Minibinder variants against an IS110 family transposase

The starting design is an 80-residue helical minibinder, and the model cannot place it with any certainty on its target, an IS110 family transposase from Eubacteriales. The target sequence used here may be a single domain of that protein.

Target sequence: MMNQTITTVGIDVSKGKRAVAVRRADRKIVLPPVQIDHTADGVSRLVEQLREIGGDMRIVMEHTRMYWRPIAHMLRAAGYFVSVVNAIRIHNFSDNSLQKMKTDKTDTLKIANYGLAFWTDLRNFSDEDETIQMLKMQCLLYERTQKTSVELQNGLISLLDQTFPPQRSVA

Starting design: SPTIDAMERSVERAERMIDKYKDRIPELQRRMMKGYLRQILAVQTPLAALDDPILQRIAKSIVDEAASIFINKIRNYISQ

Predicted complex (target, then binder):
């Protein structure tokens, strides 16, 4: 029998910190924000807790840097629906009242709230889609970086030619 | 990051050359030269921070090249 209760797990992934909260429909907090270790053992203990909580469960994390990837992979391997969401969407959803005082616990509840509000729009994380997005980001970074570096090098060469007037080919 | 540290050392070598010839290079131009070198380093650092040895090597090569262009230009000028 499927549990009817929509249940969202919010995971705030920050450098050196992992905070987890669980909310059900009607904003009931089933697990207040708690930290988990940066290890496979920490994620395994989380999975045990989530199994005990149950429900129609979807896990939500912010797509920030690379910190979400190990946890997302482990949770997907454990059979969970895992959605990795652009931080801008979560911040645009959040009320301004929380922007004055930010803690990891507050951000964790925001992520869980987002998952409840946008339940039907959540997309399950896919290694193939993420690999493609990573490659796209790396290509864009590379193209931007090389274009900018060429412009800076040309400026440097021009300055050097002004300072040390050349009479020969540029090497 | 060892790659980023090496890139920093390349820029520092060029900056020391600028300072070595401070009596020959006006202060404004010395600041601008250091500025260009530091901007190239800053632009390439995110690429060098990626977990990709090819991109790391490319970033380092660009920074090393910029430093070498500068050092070689000064050496050629001094030797006439």
């Amino acid at each position: 029998m499927m549990n009817q209760t929509i249940t969202t797990v919010g995971i705030d992934v920050s450098k050196g910190k992992r905070a987890v909260a669980v909310r059900r429909a009607d904003r009931k907090i089933v697990l207040p924000p708690v930290q988990i270790d940066h290890t496979a053992d920490g994620v395994s203990r989380l999975v045990e807790q989530l199994r005990e909580i149950g429900g129609d469960m979807r896990i939500v994390m912010e797509h920030t840097r690379m910190y979400w990837r190990p946890i997302a992979h482990m949770l997907r391997a454990a059979g969970y629906f895992v959605s990795v969401v652009n931080a801008i969407r979560i911040h645009n959803f959040s009320d301004n009242s929380l922007q004055k005082m930010k803690t990891d616990k507050t951000d964790t509840l925001k992520i869980a709230n987002y998952g409840l509000a946008f339940w039907t729009d959540l997309r399950n994380f896919s290694d193939e889609d993420e690999t493609i997005q990573m490659l796209k980001m790396q290509c864009l970074l590379y193209e931007r970086t090389q274009k900018t570096s060429v412009e800076l090098q040309n400026g440097l060469i021009s300055l050097l030619d002004q300072t040390f007037p050349p009479q020969r080919s540029v090497a | 990051s060892p790659t980023i540290d090496a890139m920093e050392r390349s820029v520092e070598r060029a900056e020391r050359m600028i300072d070595k010839y401070k009596d020959r290079i006006p202060e404004l131009q010395r600041r601008m030269m250091k500025g260009y070198l530091r901007q190239i380093l800053a632009v390439q650092t995110p690429l060098a921070a990626l977990d990709d040895p090819i991109l790391q090597r490319i970033a380092k090569s660009i920074v090393d090249e910029a430093a070498s262009i500068f050092i070689n230009k000064i050496r050629n000028y001094i030797s006439q």

Every structure and binding verdict here is a prediction from a modelled interface, with nothing measured.

The first mutant carries Q44R, in the binder's second helix, and the predicted verdict is destabilizing for binding. Neither version has a reliable placement on the target, so contacts cannot explain why the longer, positively charged arginine does worse. The starting design remains the best design so far.

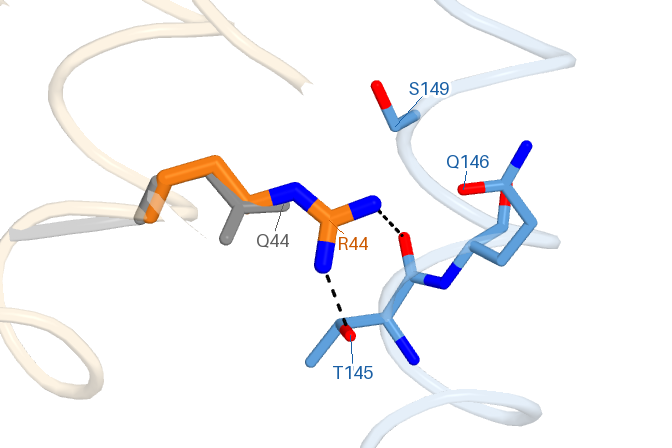
Q44R is shown near target T145, Q146 and S149, with the old binder laid onto the new pose, the old side chain gray, the new one orange and target residues blue. These views use one predicted model apiece and draw its polar contacts as dashes; only those that persist from model to model count as bonds in the text.

For the I62F mutant, changed in the binder's third helix, predicted affinity improves greatly. The binder now takes a definite position, with F62 resting against target S149, V150 and Q153. The broad aromatic ring probably covers this patch of the target helix in a way the smaller, branched isoleucine cannot. I62F is carried forward.

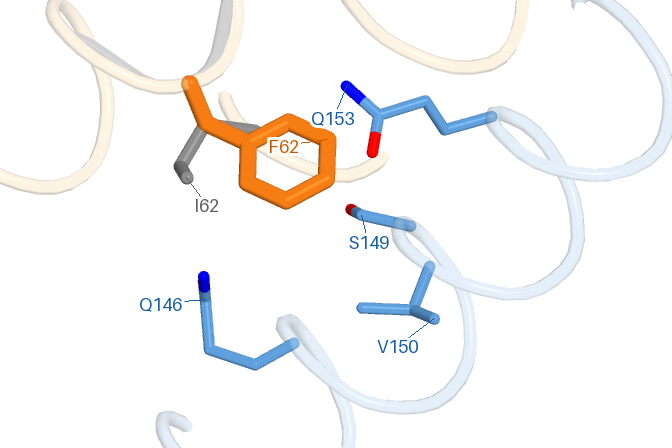
I62F is shown with target Q146, S149, V150 and Q153.

The model suggests that L37I, in the second helix, leaves affinity about where it was. Leucine and isoleucine both only graze target L156, so rearranging the branch of this hydrophobic side chain seems to matter little. Binder K73 gains a contact with target D161 without evident benefit, and the change is not kept.

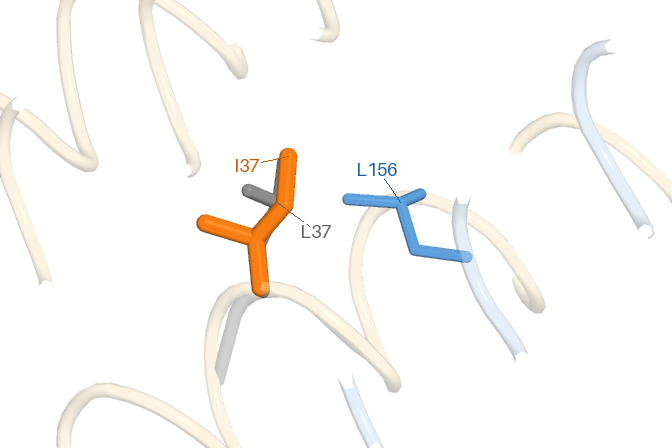
L37I is shown beside target L156.

The next change is L55V, in the third helix, and the computed verdict is strongly destabilizing for binding. L55 makes only light contact with target Y142, yet with valine the binder no longer has a dependable placement. That light contact hardly explains so large a loss, though valine's shorter reach and lower preference for helices may contribute. Leucine stays.

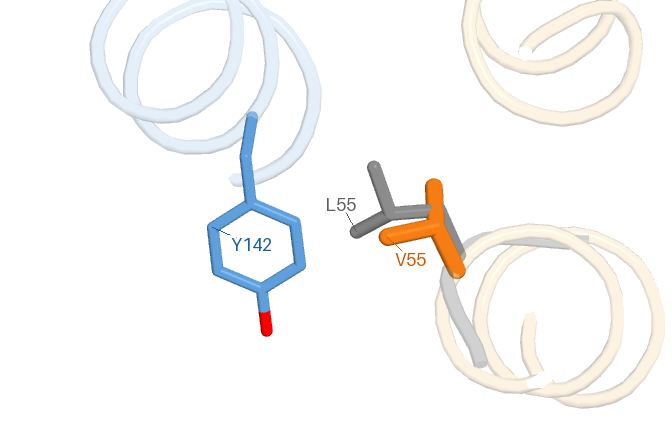
L55V is shown beside target Y142.

For the M33W mutant, in the second helix, predicted affinity declines sharply. M33 nestles among target L159, L160, T163 and F164, whereas the tryptophan version cannot be placed with confidence. A flexible methionine can mould itself to this largely hydrophobic patch, and a rigid double ring is probably too bulky for it. The change is dropped.

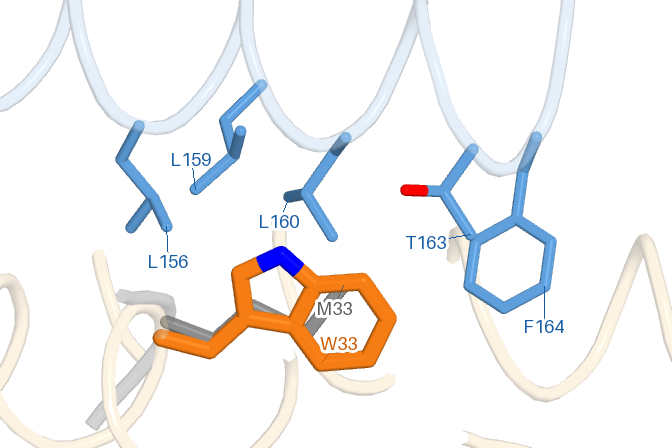
M33W is shown with target L156, L159, L160, T163 and F164.

The model suggests that F62L leaves affinity much lower than before. Where phenylalanine lies against target S149, V150 and Q153, leucine merely brushes Q146 and Q153, and binder K73 also loses its contact with target F164. Since isoleucine does poorly here too, hydrophobic character alone appears insufficient without the ring's size and shape. F62 stays.

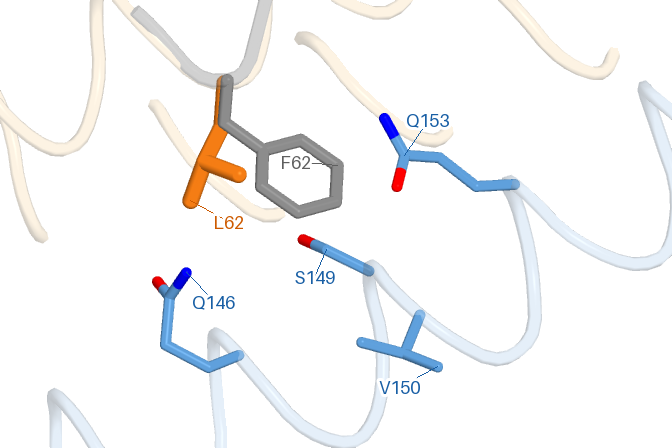
F62L is shown with target Q146, S149, V150 and Q153.

With L47P, late in the second helix, the predicted verdict is strongly destabilizing for binding. L47 sits against target L141, Y142 and T145, and with proline the model finds no convincing arrangement for the complex. Proline removes much of the hydrophobic reach and lacks the backbone hydrogen that helices use for bonding, so both packing and local shape may suffer. L47 is retained.

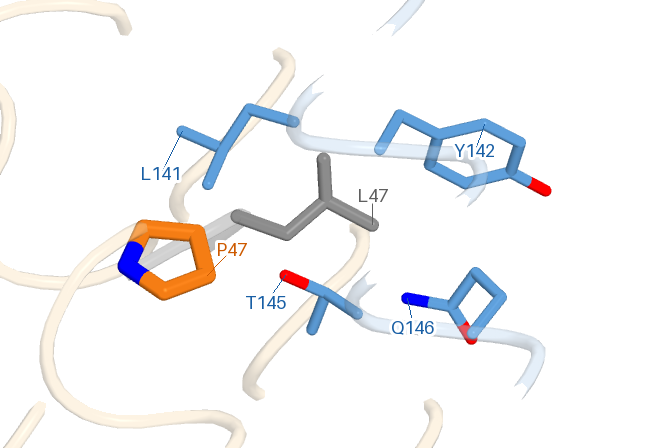
L47P is shown with target L141, Y142, T145 and Q146.

For the D52N mutant, in the loop between the second and third helices, predicted affinity improves. Aspartate only skims target Q138, while asparagine forms a hydrogen bond with it. A neutral amide can both donate and accept hydrogen bonds, which may make it a better partner for glutamine. Elsewhere, binder L55 settles against target Y142 and binder I69 against target I157, although binder M33 loses target F164. D52N joins I62F in the best design so far.

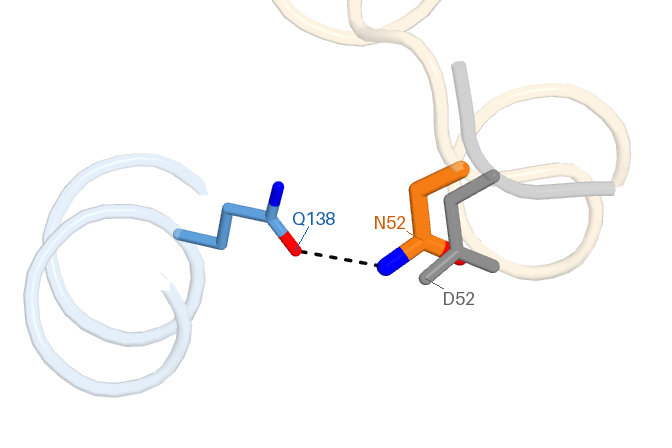
D52N is shown beside target Q138.

The model suggests that N52Y leaves affinity lower than before. Tyrosine still hydrogen bonds to target Q138 and also leans against it, but binder L55 loses its packing with target Q138 and Y142. The large ring seems to gain its own contact at the expense of a more useful one nearby. N52 stays.

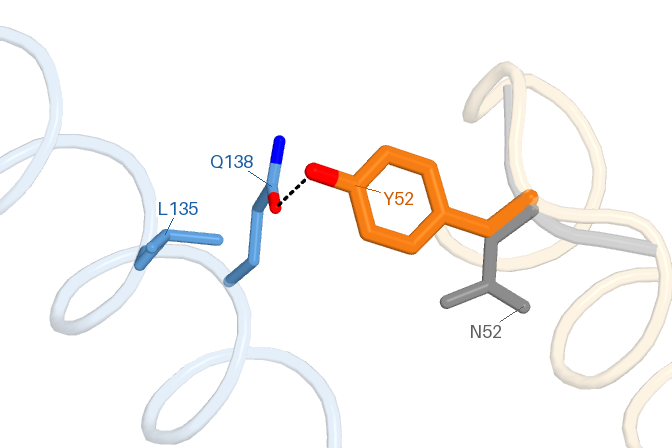
N52Y is shown with target L135 and Q138, the old binder laid onto the new pose.

F62L is tried again, now alongside N52, and the computed verdict is strongly destabilizing for binding. Leucine holds on to target S149 but gives up the ring's packing with V150 and Q153. Binder I40 also loses target Q153, and binder I69 loses target I157. The ring may therefore help seat both helices, and the loop's hydrogen bond does not make up for its absence. F62 is retained.

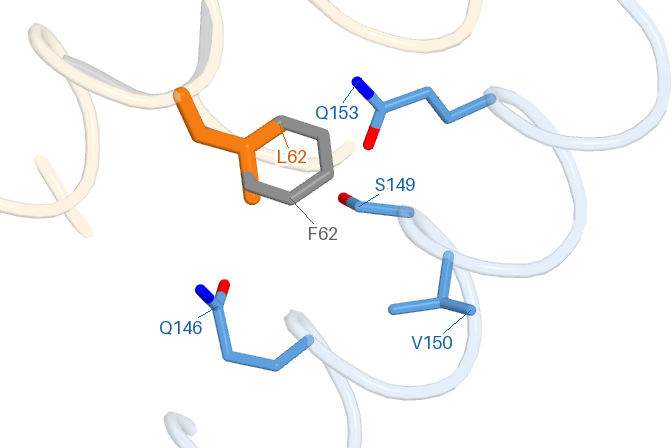
F62L in the N52 background is shown with target Q146, S149, V150 and Q153.

For the V43E mutant, in the second helix, predicted affinity holds steady. Valine contacts target T145 and T148, while glutamate keeps only T148. Tolerance of both a charge and a lost contact suggests a position at the rim of the interface, where a carboxylate can face water. The change is not adopted.

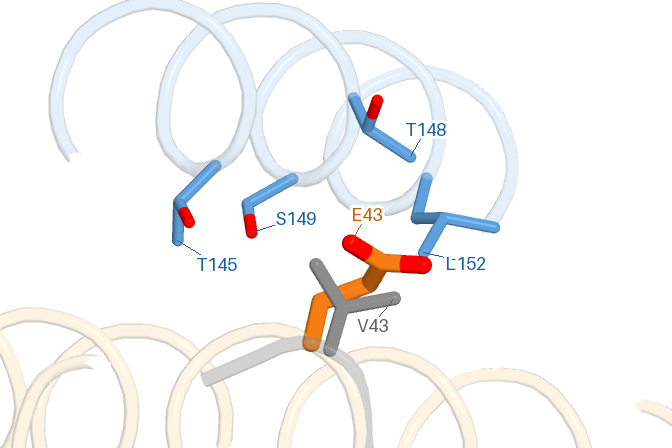
V43E is shown with target T145, T148, S149 and L152.

The model suggests that I58S, in the third helix, leaves affinity roughly unchanged. Isoleucine lies against target Y142, whereas the small, polar serine makes only glancing contact with Y142 and Q146. This packing appears dispensable, perhaps because binder L47 and L55 also cover the tyrosine. The best design so far keeps I58.

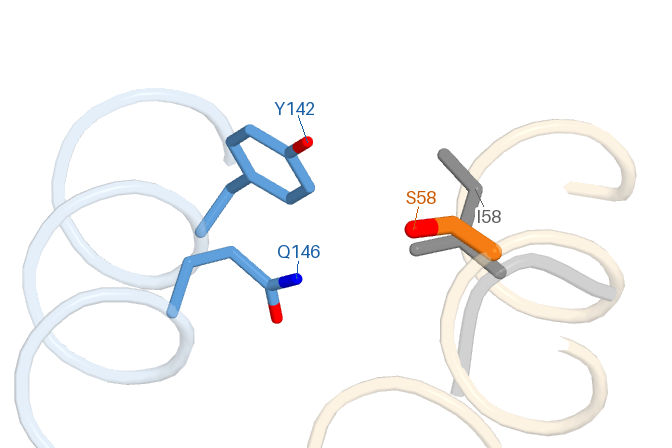
I58S is shown with target Y142 and Q146.

With Q44M, the predicted verdict is strongly destabilizing for binding. Q44 rests on target T145 and hydrogen bonds to target Q146 and S149. Methionine is similar in length and preserves the T145 contact, but it has no amide and the hydrogen bonds disappear. Binder I40 and I69 also lose target Q153 and binder K73 loses target F164, while binder V43 gains target L152. The polar bonds probably hold the binder in register along the target helix. Q44 stays.

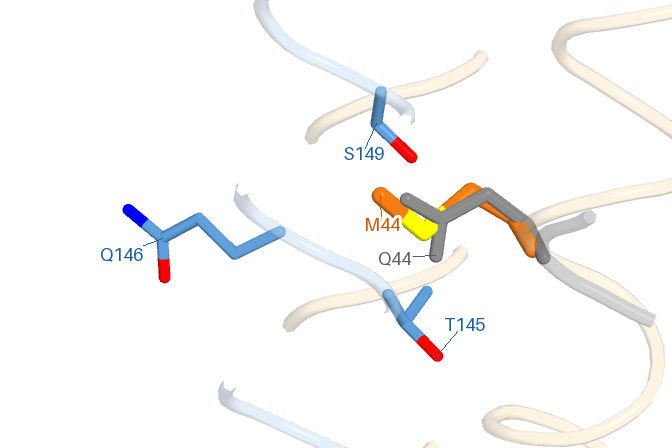
Q44M is shown with target T145, Q146 and S149.

For the F70V mutant, in the third helix, predicted affinity improves. Phenylalanine contacts target L160, and the smaller valine meets target L156 instead. Binder Q29 now reaches target T163, and binder M33 regains target F164. Removing bulk may let this end of the binder settle closer to the hydrophobic patch. F70V is carried forward with I62F and D52N.

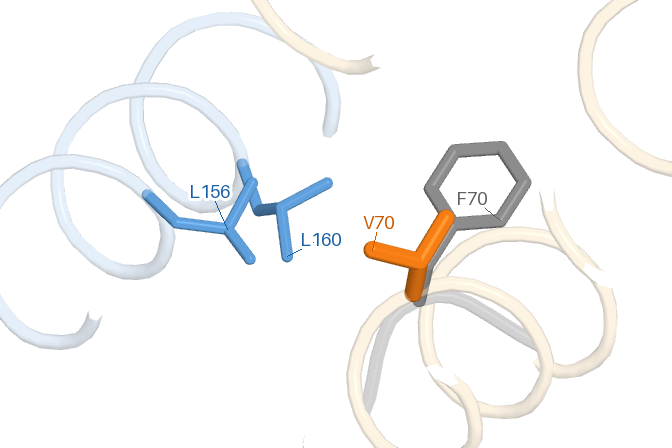
F70V is shown with target L156 and L160, the old binder laid onto the new pose.

The model suggests that L55V, repeated on this updated design, leaves affinity lower than before. Leucine lies against target Q138 and Y142, while valine makes no lasting contact with the target, and the hydrogen bond from binder N52 to Q138 goes too. Valine is likely too short for the site, in keeping with its earlier result. The change is dropped.

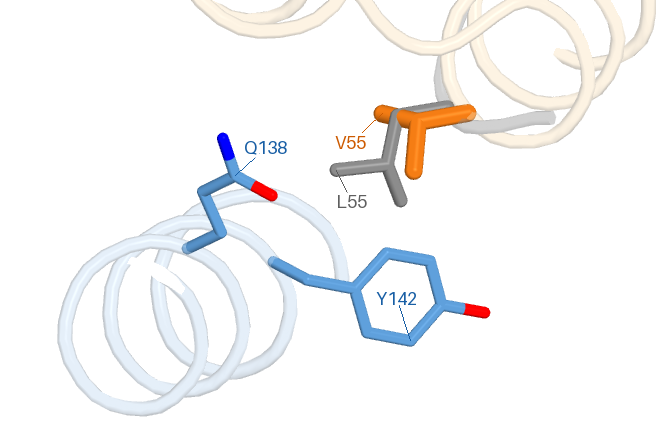
L55V is shown with target Q138 and Y142.

With L55Q at the same position, the computed verdict is destabilizing for binding. Glutamine only brushes target Q138 and does not take over leucine's packing with Y142. Binder L47 loses target L141, and binder N52 again loses its hydrogen bond. Taken with valine, this suggests that the position needs both reach and a nonpolar surface. L55 stays.

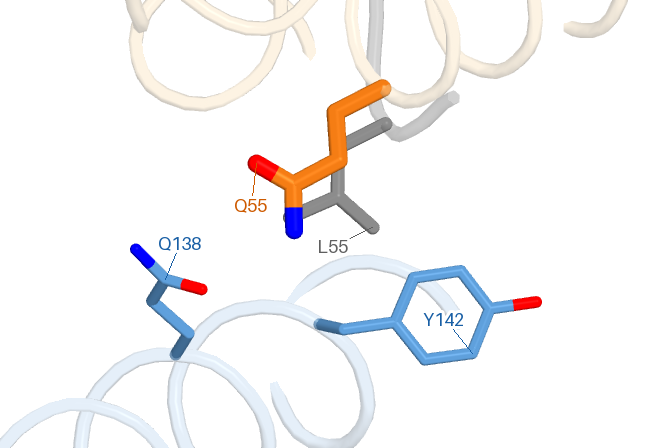
L55Q is shown with target Q138 and Y142.

For the N52Q mutant, predicted affinity holds steady. The longer amide keeps the hydrogen bond to target Q138 and adds packing against it, while binder L55 loses its own contact with that residue. Unlike in the tyrosine mutant, L55 stays against target Y142, which may be why this exchange comes out even. N52 is retained.

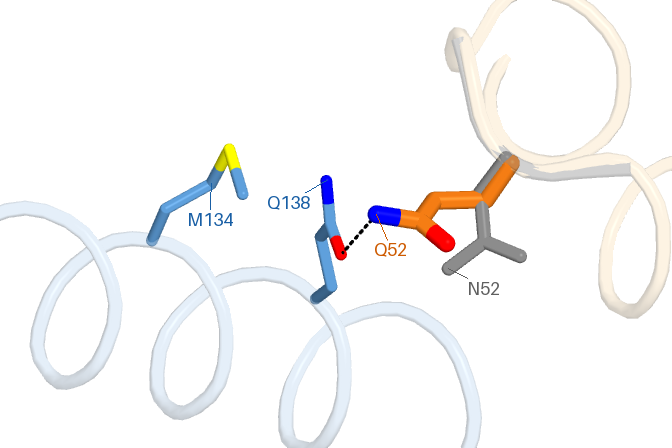
N52Q is shown with target M134 and Q138.

The best design overall combines D52N, I62F and F70V. It is predicted to bind far better than the start, and its interface is modelled with confidence.

Final design: SPTIDAMERSVERAERMIDKYKDRIPELQRRMMKGYLRQILAVQTPLAALDNPILQRIAKSFVDEAASIVINKIRNYISQ

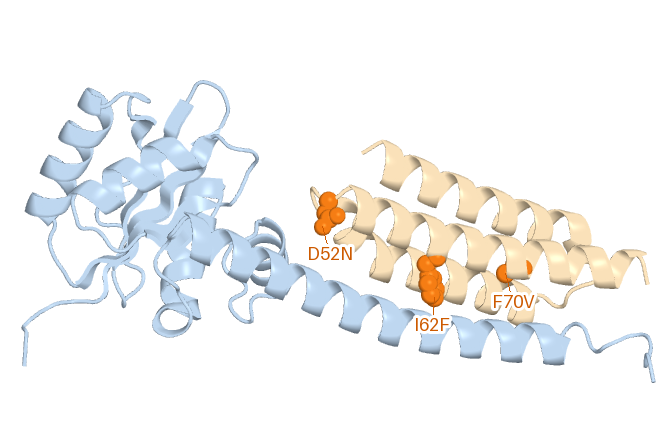
The whole final complex is shown with the target pale blue, the binder pale orange and the side chains changed by D52N, I62F and F70V as orange spheres.

The predictions favor a binder that lays its second and third helices along the target from Q138 to F164. At the fairly polar middle of that stretch, they favor an aromatic ring at binder position 62, against target S149, V150 and Q153, and a glutamine at position 44 to hydrogen bond with target Q146 and S149. Toward target Q138, L141 and Y142, they favor leucines at binder positions 47 and 55, with a neutral amide, either asparagine or glutamine, at position 52.

At the other end, the largely hydrophobic surface of target L156, L159, L160 and F164 appears to suit a flexible methionine at binder position 33 and a compact valine at 70. In the final model, binder Y36 also spans target L152 to L159, binder I25, I74 and Y77 gather around target F164, and binder K73 forms a salt bridge with target D161, though no mutant tests these positions. Binder positions 37, 43 and 58 each tolerate the one substitution tried.

The predictions argue against leucine or isoleucine at binder position 62, methionine at 44, proline at 47, and valine or glutamine at 55. Arginine at 44 is also disfavored, though it is tried only in a design with no reliable placement. Aromatic bulk needs the most care, since it is favored at 62, while the rings tried at 33, 52 and 70 are all predicted to bind less well than the smaller side chains of the final design.